Side-chain swaps in a minibinder against an Hsp20/alpha crystallin family protein

The target was an Hsp20/alpha crystallin family protein from Lentisphaerota.

Target sequence: MNEEVKKNEQYMEVLPAADIIDDEKNAVISLEVPGANAQTVTVEVKDQILSMEARSSLTWHGMPLLYKRSFQLSDAVDVENISAKTQDGVLTVTLPKSERAKVHRIQVQ

Starting binder, a 66-residue minibinder: NRAYAGHYGVGLIERFFERVKADGTPAQRRDFLEQMRRYYAEIKDSLPPSADRARALFRRIEAELQ

Backbone model:
């Protein structure tokens, strides 16, 4: 076990508050991540689960904060085109809807 | 009615503020205040007008932990 990934880093895990807005083209998740930025944020999707982690420059009891949260995605999400942006302590994740979730109009002759 | 509680981390910051007031050592209070001063300096020029609750929270923190 010479190359163990460090799980002994001292941090305080925090569940960030989230707001979700859904419209015809996109679902958008906004997460509070004060003290984080694009260099400290990770967002990934695996098995229809979106997971985020964000390390913060803020500390509690000498320990840096680590924001962690996961979301179950519907099959309507186009996972290949998910995007994420951080600004002013907010992580915004945009989840476009896939083509199969769109209404296809069929002409009747 | 907490529409802006989450913006700029206000909800989390307020929870930590209440804990440091209730149970914080002097060193923990000073560390929290210094962190909040740095954080506010980073964001204050981008705060929208609707962020008055965030501004008020940081003023309270400064006043009560100084």
């Amino acid at each position: 076990m010479n190359e163990e990934v460090k799980k002994n880093e001292q941090y305080m895990e925090v569940l960030p508050a989230a707001d979700i807005i859904d419209d015809e083209k996109n679902a958008v998740i906004s997460l509070e991540v004060p003290g984080a930025n694009a260099q400290t944020v990770t967002v990934e999707v695996k098995d229809q689960i979106l997971s985020m982690e964000a390390r913060s420059s803020l500390t509690w009891h000498g320990m840096p904060l680590l924001y962690k949260r996961s979301f179950q995605l519907s099959d309507a999400v186009d996972v290949e085109n998910i995007s994420a942006k951080t600004q002013d302590g907010v992580l915004t994740v945009t989840l476009p809807k896939s083509e199969r979730a769109k209404v296809h109009r069929i002409q009747v002759q | 009615n907490r529409a802006y509680a989450g913006h700029y981390g206000v909800g989390l910051i307020e929870r930590f503020f209440e804990r440091v007031k209730a149970d914080g050592t002097p060193a923990q209070r000073r560390d929290f205040l210094e962190q909040m001063r740095r954080y506010y300096a980073e964001i204050k020029d981008s705060l929208p007008p609707s962020a008055d609750r965030a501004r008020a929270l940081f003023r309270r923190i400064e006043a009560e932990l100084q």

All structures and binding outcomes described here were predicted by computation, and none was measured in an experiment.

Round 1. The Q35H swap was predicted to hurt binding severely. In the binder's second helix, Gln35 had lain against target Leu58 and Thr59, hydrogen-bonding to both the backbone and the side chain of Thr59. With histidine, the binder could not be placed reliably. A rigid ring probably could not reproduce the reach and bonding geometry of the glutamine amide.

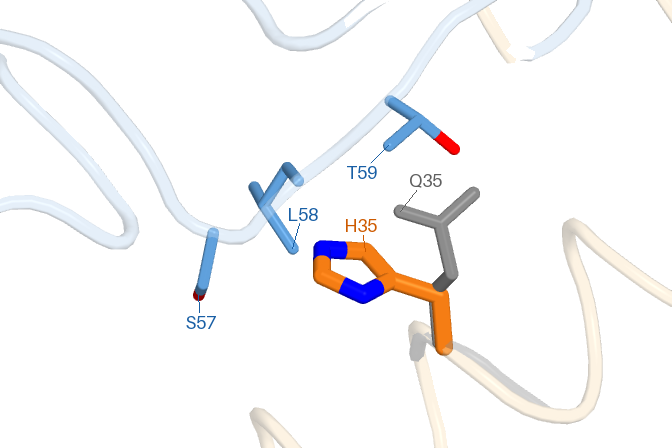
Q35H laid onto the earlier pose near target Ser57, Leu58 and Thr59, with the old side chain gray, the new one orange and target residues blue. In every panel, a dashed line is a polar contact in that particular model; the text follows the consensus of the predictions, so the two can differ.

Round 2. Swapping in L12E, F16Y, R19H and Q35N left a much weaker predicted binder. In the first helix, Leu12 had touched target Val14, Pro34 and Tyr67, Phe16 had met target Trp60 and Leu65, and Arg19 had rested on Trp60. No dependable complex emerged. A charge among nonpolar neighbours and a shorter amide at position 35 were both plausible causes, but neither was tested alone.

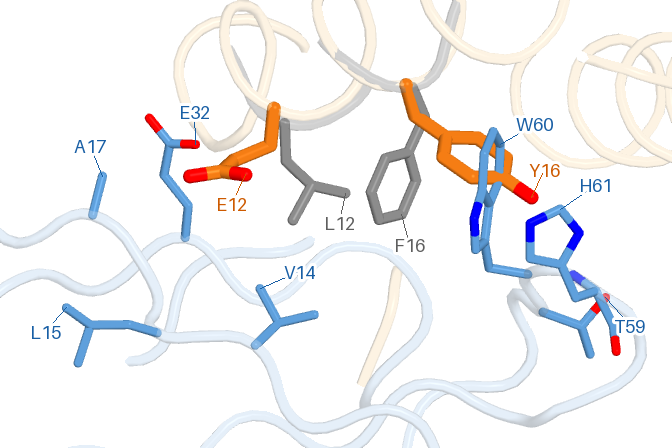
F16Y and L12E laid onto the earlier pose near target Val14, Glu32 and Trp60.

Round 3. In predicted binding, F16L with V20M was an improvement over the starting binder, and this variant became the working design. Binder Leu16 kept the contact with target Trp60 but gave up the one with Leu65, while Met20 touched Trp60 as valine had. A smaller side chain beside a longer, flexible one may have fitted the indole ring better, although the credit could not be divided.

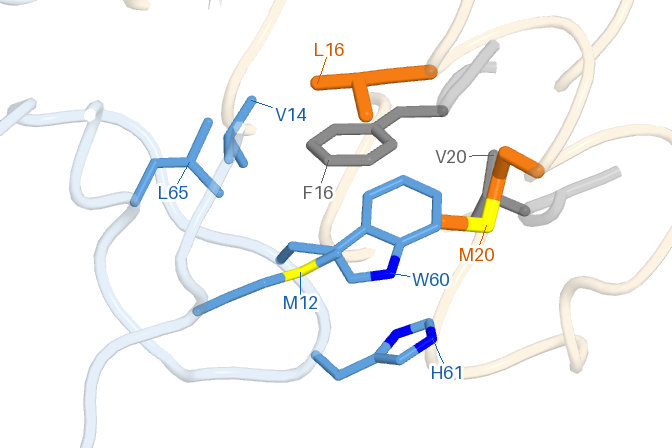
F16L and V20M near target Met12, Trp60 and Leu65.

Round 4. Predicted affinity after Y39K was sharply reduced. Tyr39, in the binder's second helix, had covered target Pro34 and Leu58, and the lysine variant found no trustworthy position on the target. This nonpolar patch appeared to suit a broad aromatic ring far better than a thin, charged chain.

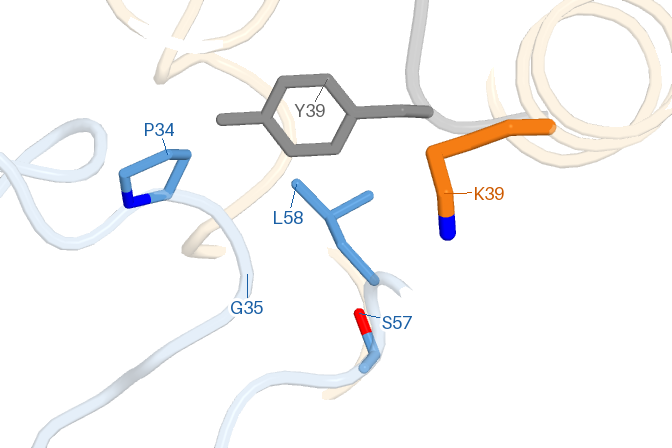
Y39K near target Pro34, Gly35 and Leu58.

Round 5. The combination of Y8L, L12M, R19L and Y39V was predicted to hurt binding. Binder Leu8 still met target Asp88, and the methionine at position 12 added target Pro16 and Glu32 to its side-chain contacts. However, binder Leu19 lost target Trp60 and Val39 lost target Pro34. The binder shifted, moving its Leu16 from Trp60 to target Leu65 and bringing its Gln28 against Trp60. Wider contact at one position evidently did not offset the other changes.

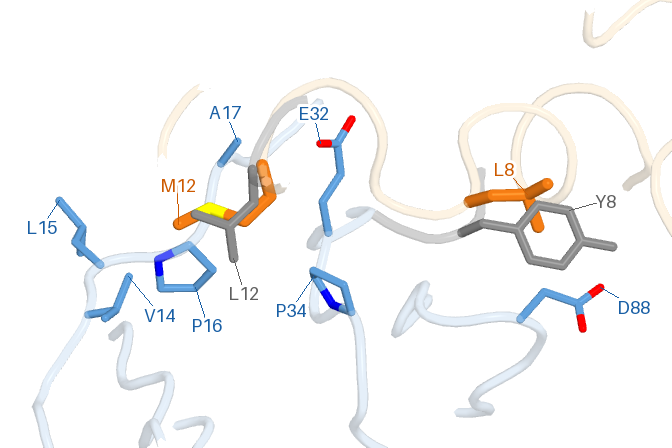
L12M and Y8L near target Val14, Pro16, Glu32, Pro34 and Asp88.

Round 6. Swapping in L57V gave a stronger predicted binder, which became the working design. Position 57, in the binder's third helix, made no lasting target contact before or after. Binder Tyr39 nevertheless gained a hydrogen bond to the backbone of target Gly35. The effect was presumably indirect, perhaps a small adjustment in how the helices sat together.

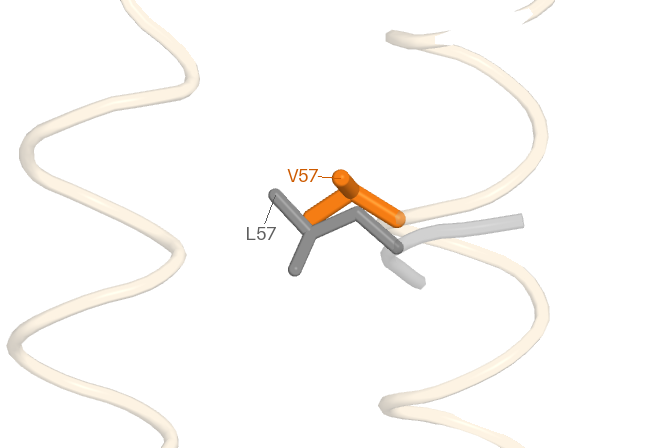
L57V, with no target residue close enough to be drawn.

Round 7. In predicted binding, Y8Q, L16P, R19H and M20H together were a large step backward from the working design. Binder Gln8 and His19 left the target, Pro16 traded target Trp60 for Val14, and His20 touched target Met12 and Trp60. In the shifted pose, binder Tyr39 lost target Leu58, although Gln28 gained a hydrogen bond to target His61. Proline may have distorted the first helix, but its effect was not isolated.

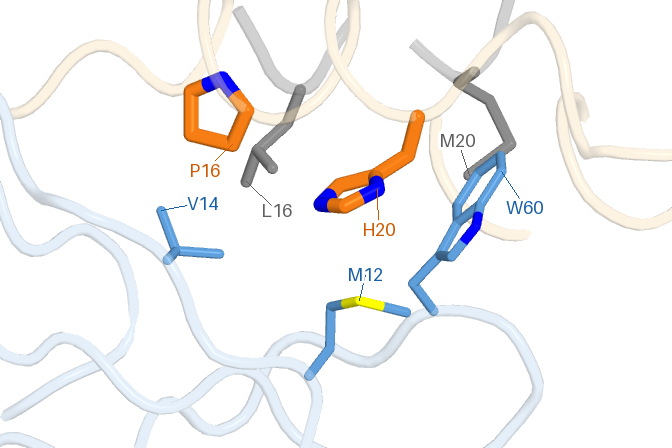
M20H and L16P near target Met12, Val14 and Trp60, with the old binder laid onto the new pose.

Round 8. Predicted affinity after R59A was essentially unchanged, and the working design was retained. Neither arginine nor alanine at this position in the binder's third helix engaged the target steadily, so the long, charged side chain appeared dispensable for binding.

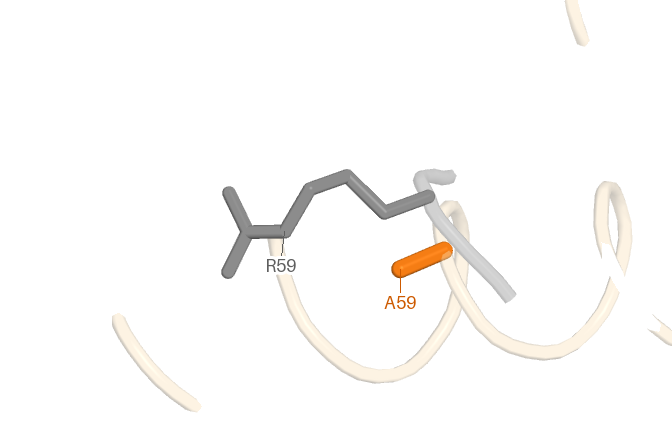
R59A, with no target residue near enough to be shown.

Round 9. The F32G swap was predicted to damage binding badly. Phe32, in the binder's second helix, had pressed against target Trp60, and without it the binding arrangement became uncertain. Glycine removed the aromatic ring entirely and also tends to loosen helices, so both contact and support were probably lost.

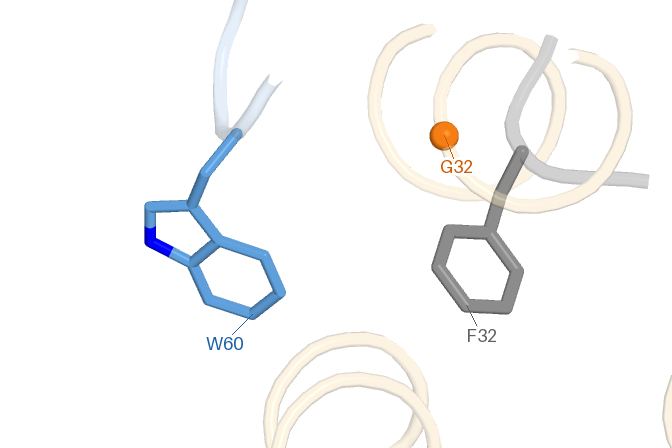
F32G beside target Trp60.

Round 10. Swapping in L16N and Y39H produced a far weaker predicted binder. Binder Asn16 no longer held target Trp60. His39 kept target Pro34 but lost Leu58 and the hydrogen bond to Gly35. As the pose moved, binder Leu12 parted from target Tyr67 and Arg19 from Trp60, and new hydrogen bonds to target Glu32 and His61 did not compensate. The likeliest reading was that these polar replacements covered the nonpolar surface poorly.

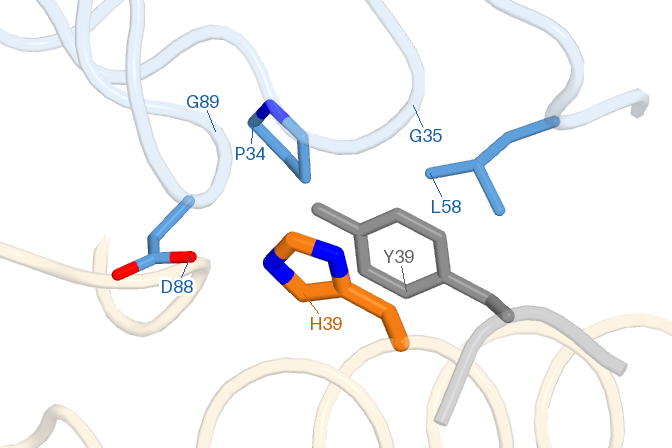
Y39H near target Pro34, Gly35 and Leu58.

Round 11. In modelled binding, A3V, R19A, F32Y and S46L fell far behind the working design, and no reliable pose was found. Binder Ala3 had made no steady contact, but Arg19 and Phe32 had both bordered target Trp60, and Ser46 had hydrogen-bonded to target Asp88. Alanine lacked arginine's reach, tyrosine added a hydroxyl, and leucine could not donate the side-chain hydrogen bond. Any of these could have contributed.

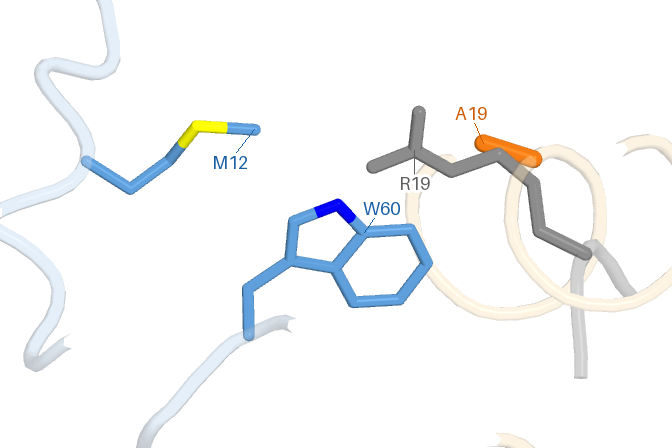
R19A near target Met12 and Trp60.

Round 12. Predicted affinity after A3P, L16F, R19L and M20V was greatly reduced. Binder Phe16 met target Val14 and Leu65 instead of Trp60, Leu19 only grazed Trp60, and Val20 stayed against it. Binder Pro3 brushed target Asp19, while Tyr39 lost target Leu58 and its bond to Gly35. Restoring the original residues at 16 and 20 undid round 3, but the other two swaps may have shared the blame.

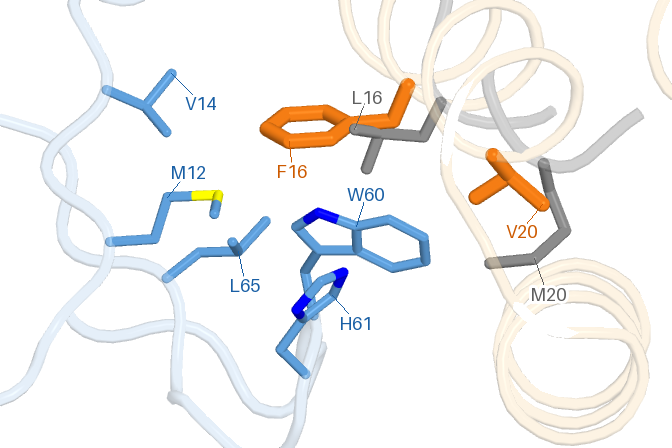
L16F and M20V near target Val14, Trp60 and Leu65.

Round 13. The A3I and Y4D pair was predicted to be about neutral for binding and was not carried forward. In the binder's N-terminal loop, Ile3 gained contact with target Asp19 and Ser30, while Asp4 lost the faint contact that tyrosine had made with Asp19. The effects either cancelled or were both small.

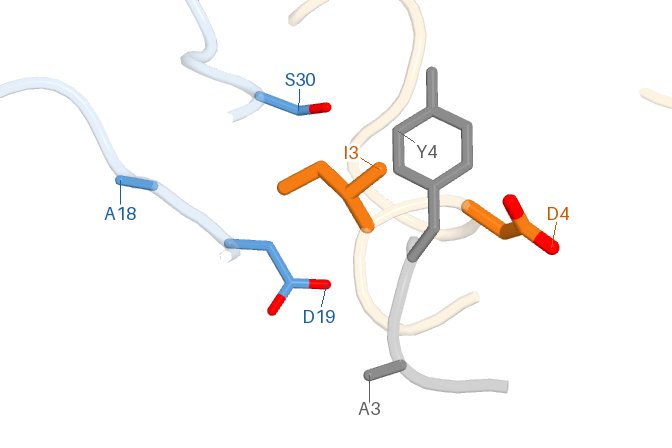
A3I and Y4D near target Ala18, Asp19 and Ser30, with the old binder laid onto the new pose.

Round 14. Swapping in L16E left the binder much weaker in the prediction. Binder Leu16 had lain against target Trp60, and the glutamate variant had no well-defined place on the target. Burying a carboxylate beside the indole would probably be costly, which supported a need for a nonpolar residue here.

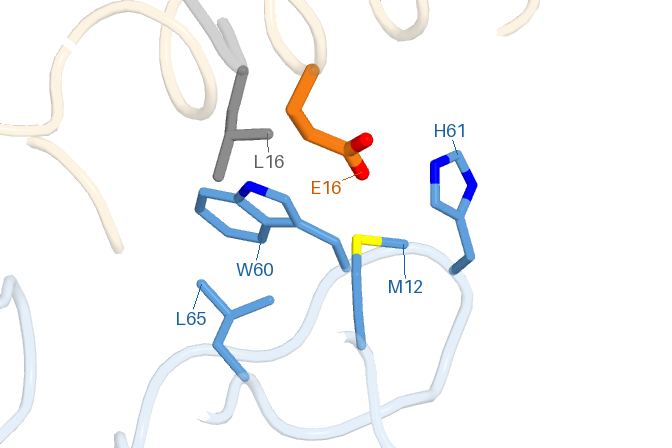
L16E near target Met12, Trp60, His61 and Leu65.

Round 15. For predicted binding, Y4F with Q35L was a major step backward, leaving the pose unresolved. Binder Tyr4 had only skimmed target Asp19, whereas Gln35 had hydrogen-bonded to target Thr59, which a leucine side chain cannot do. Given round 1, position 35 was the likelier cause, though Y4F was not tested separately.

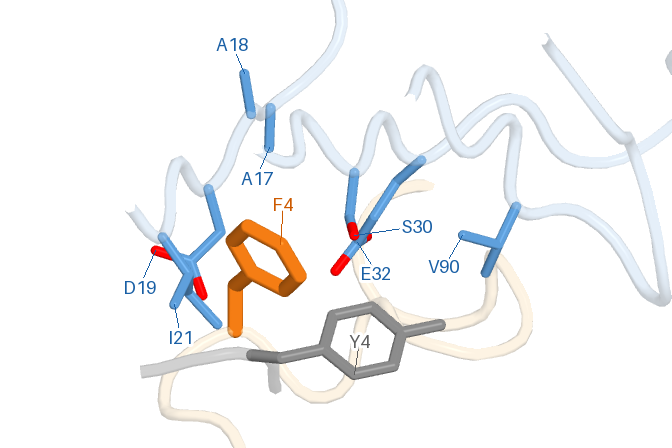
Y4F laid onto the earlier pose near target Ala18, Asp19, Ile21 and Ser30.

Round 16. Predicted affinity after Y8D, D45P, A56S and A63R was improved, and this variant became the working design. Binder Asp8 gave up tyrosine's contact with target Asp88 and sat near target Glu32, a normally unfavorable pairing of like charges. Binder positions 45, 56 and 63 stayed clear of the target. However, binder His7 gained contacts with target Ala17 and Ala18 and a hydrogen bond to the backbone of Asp19. A repositioned N-terminal loop may have explained the gain, but no single swap could be credited.

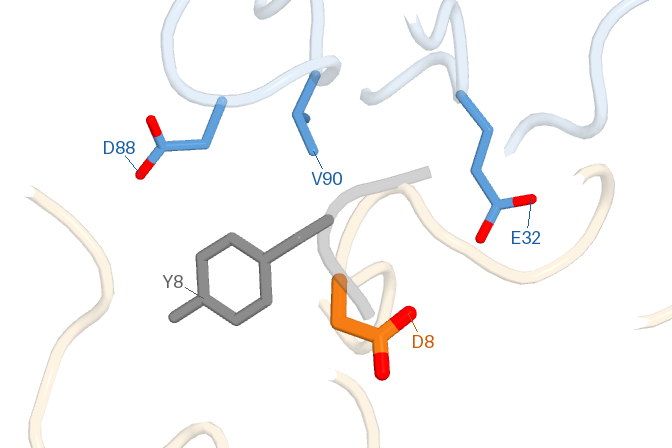
Y8D near target Glu32, Asp88 and Val90.

Round 17. Together, Y4Q, G9K, I13V and M20R were predicted to hurt binding heavily. Binder Gly9 had lain close to target Glu32, Pro34 and Asp88 through Val90, whereas Lys9 made no steady contact. Binder Val13 lost isoleucine's contacts with target Pro34 and Leu58, Arg20 still met target Trp60, and Gln4 grazed target Ile20. The pose shifted, stripping binder His7 of its new contacts and placing binder Arg15 near the like-charged target Arg69. Lysine may have been too large for the space and valine too short.

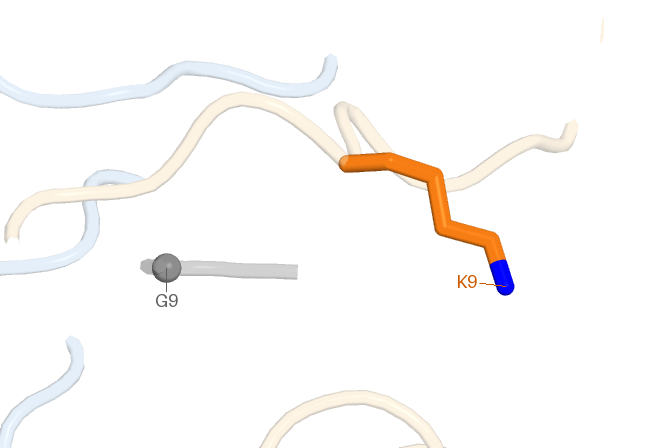
G9K, with the old binder laid onto the new pose and no target residue close enough to be drawn.

Round 18. Swapping in V10I and I43P yielded a far weaker predicted binder. Binder Ile10 lost valine's light contact with target Glu32, and Pro43 scarcely reached target Asp88, against which isoleucine had rested. The binder moved, and its His7 again lost target Ala17, Ala18 and Asp19, despite gains at Glu32, Trp60 and His61 elsewhere. Proline may have disrupted the second helix, although the two swaps were not separated.

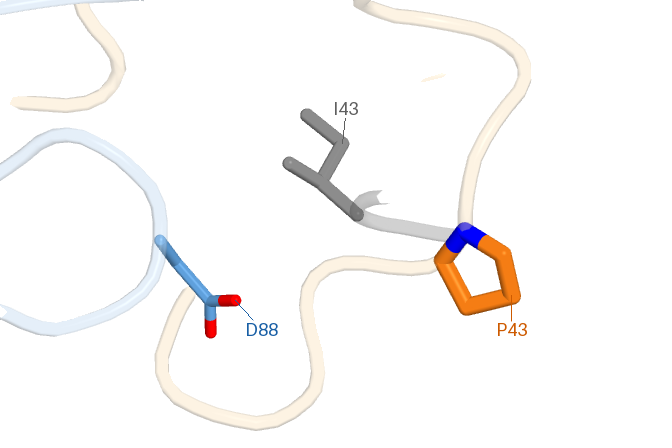
I43P beside target Asp88.

The best design overall came from round 16 and carried Y8D, F16L, V20M, D45P, A56S, L57V and A63R. It was predicted to bind far better than the starting binder, with a confidently modelled interface.

Final sequence: NRAYAGHDGVGLIERLFERMKADGTPAQRRDFLEQMRRYYAEIKPSLPPSADRARSVFRRIERELQ

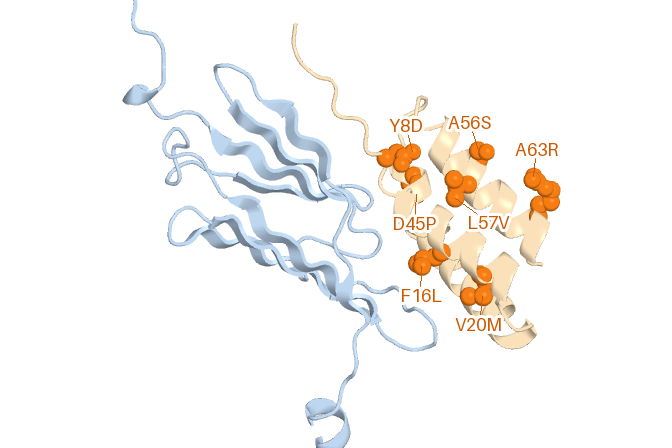
The final complex, with the target pale blue, the binder pale orange and side chains that differ from the start as orange spheres.

The predictions favored a binder that surrounded target Trp60 with nonpolar surface, supplied by Leu16, Met20, Phe32 and the long side chain of Arg19. Around target Pro34, Leu58 and Tyr67, they favored the bulky aliphatic Leu12 and Ile13 together with Tyr39, which also hydrogen-bonded to target Gly35. The preferred polar anchors were binder Gln35 at target Thr59, His7 at target Asp19 and Glu32, and the backbone of Gly11 and Leu12 at Glu32. Binder Ser46 hydrogen-bonded to target Asp88, flanked by Ile43 and Leu47.

Single swaps argued most clearly against a charge at binder position 16 or 39, glycine at 32 and histidine at 35. Combined swaps suggested, less firmly, avoiding proline at 16 or 43, a large residue at 9 and shorter side chains at 13 or 19. The predictions were more tolerant of the changes tried in the third helix, where a swap away from the target could still improve modelled binding.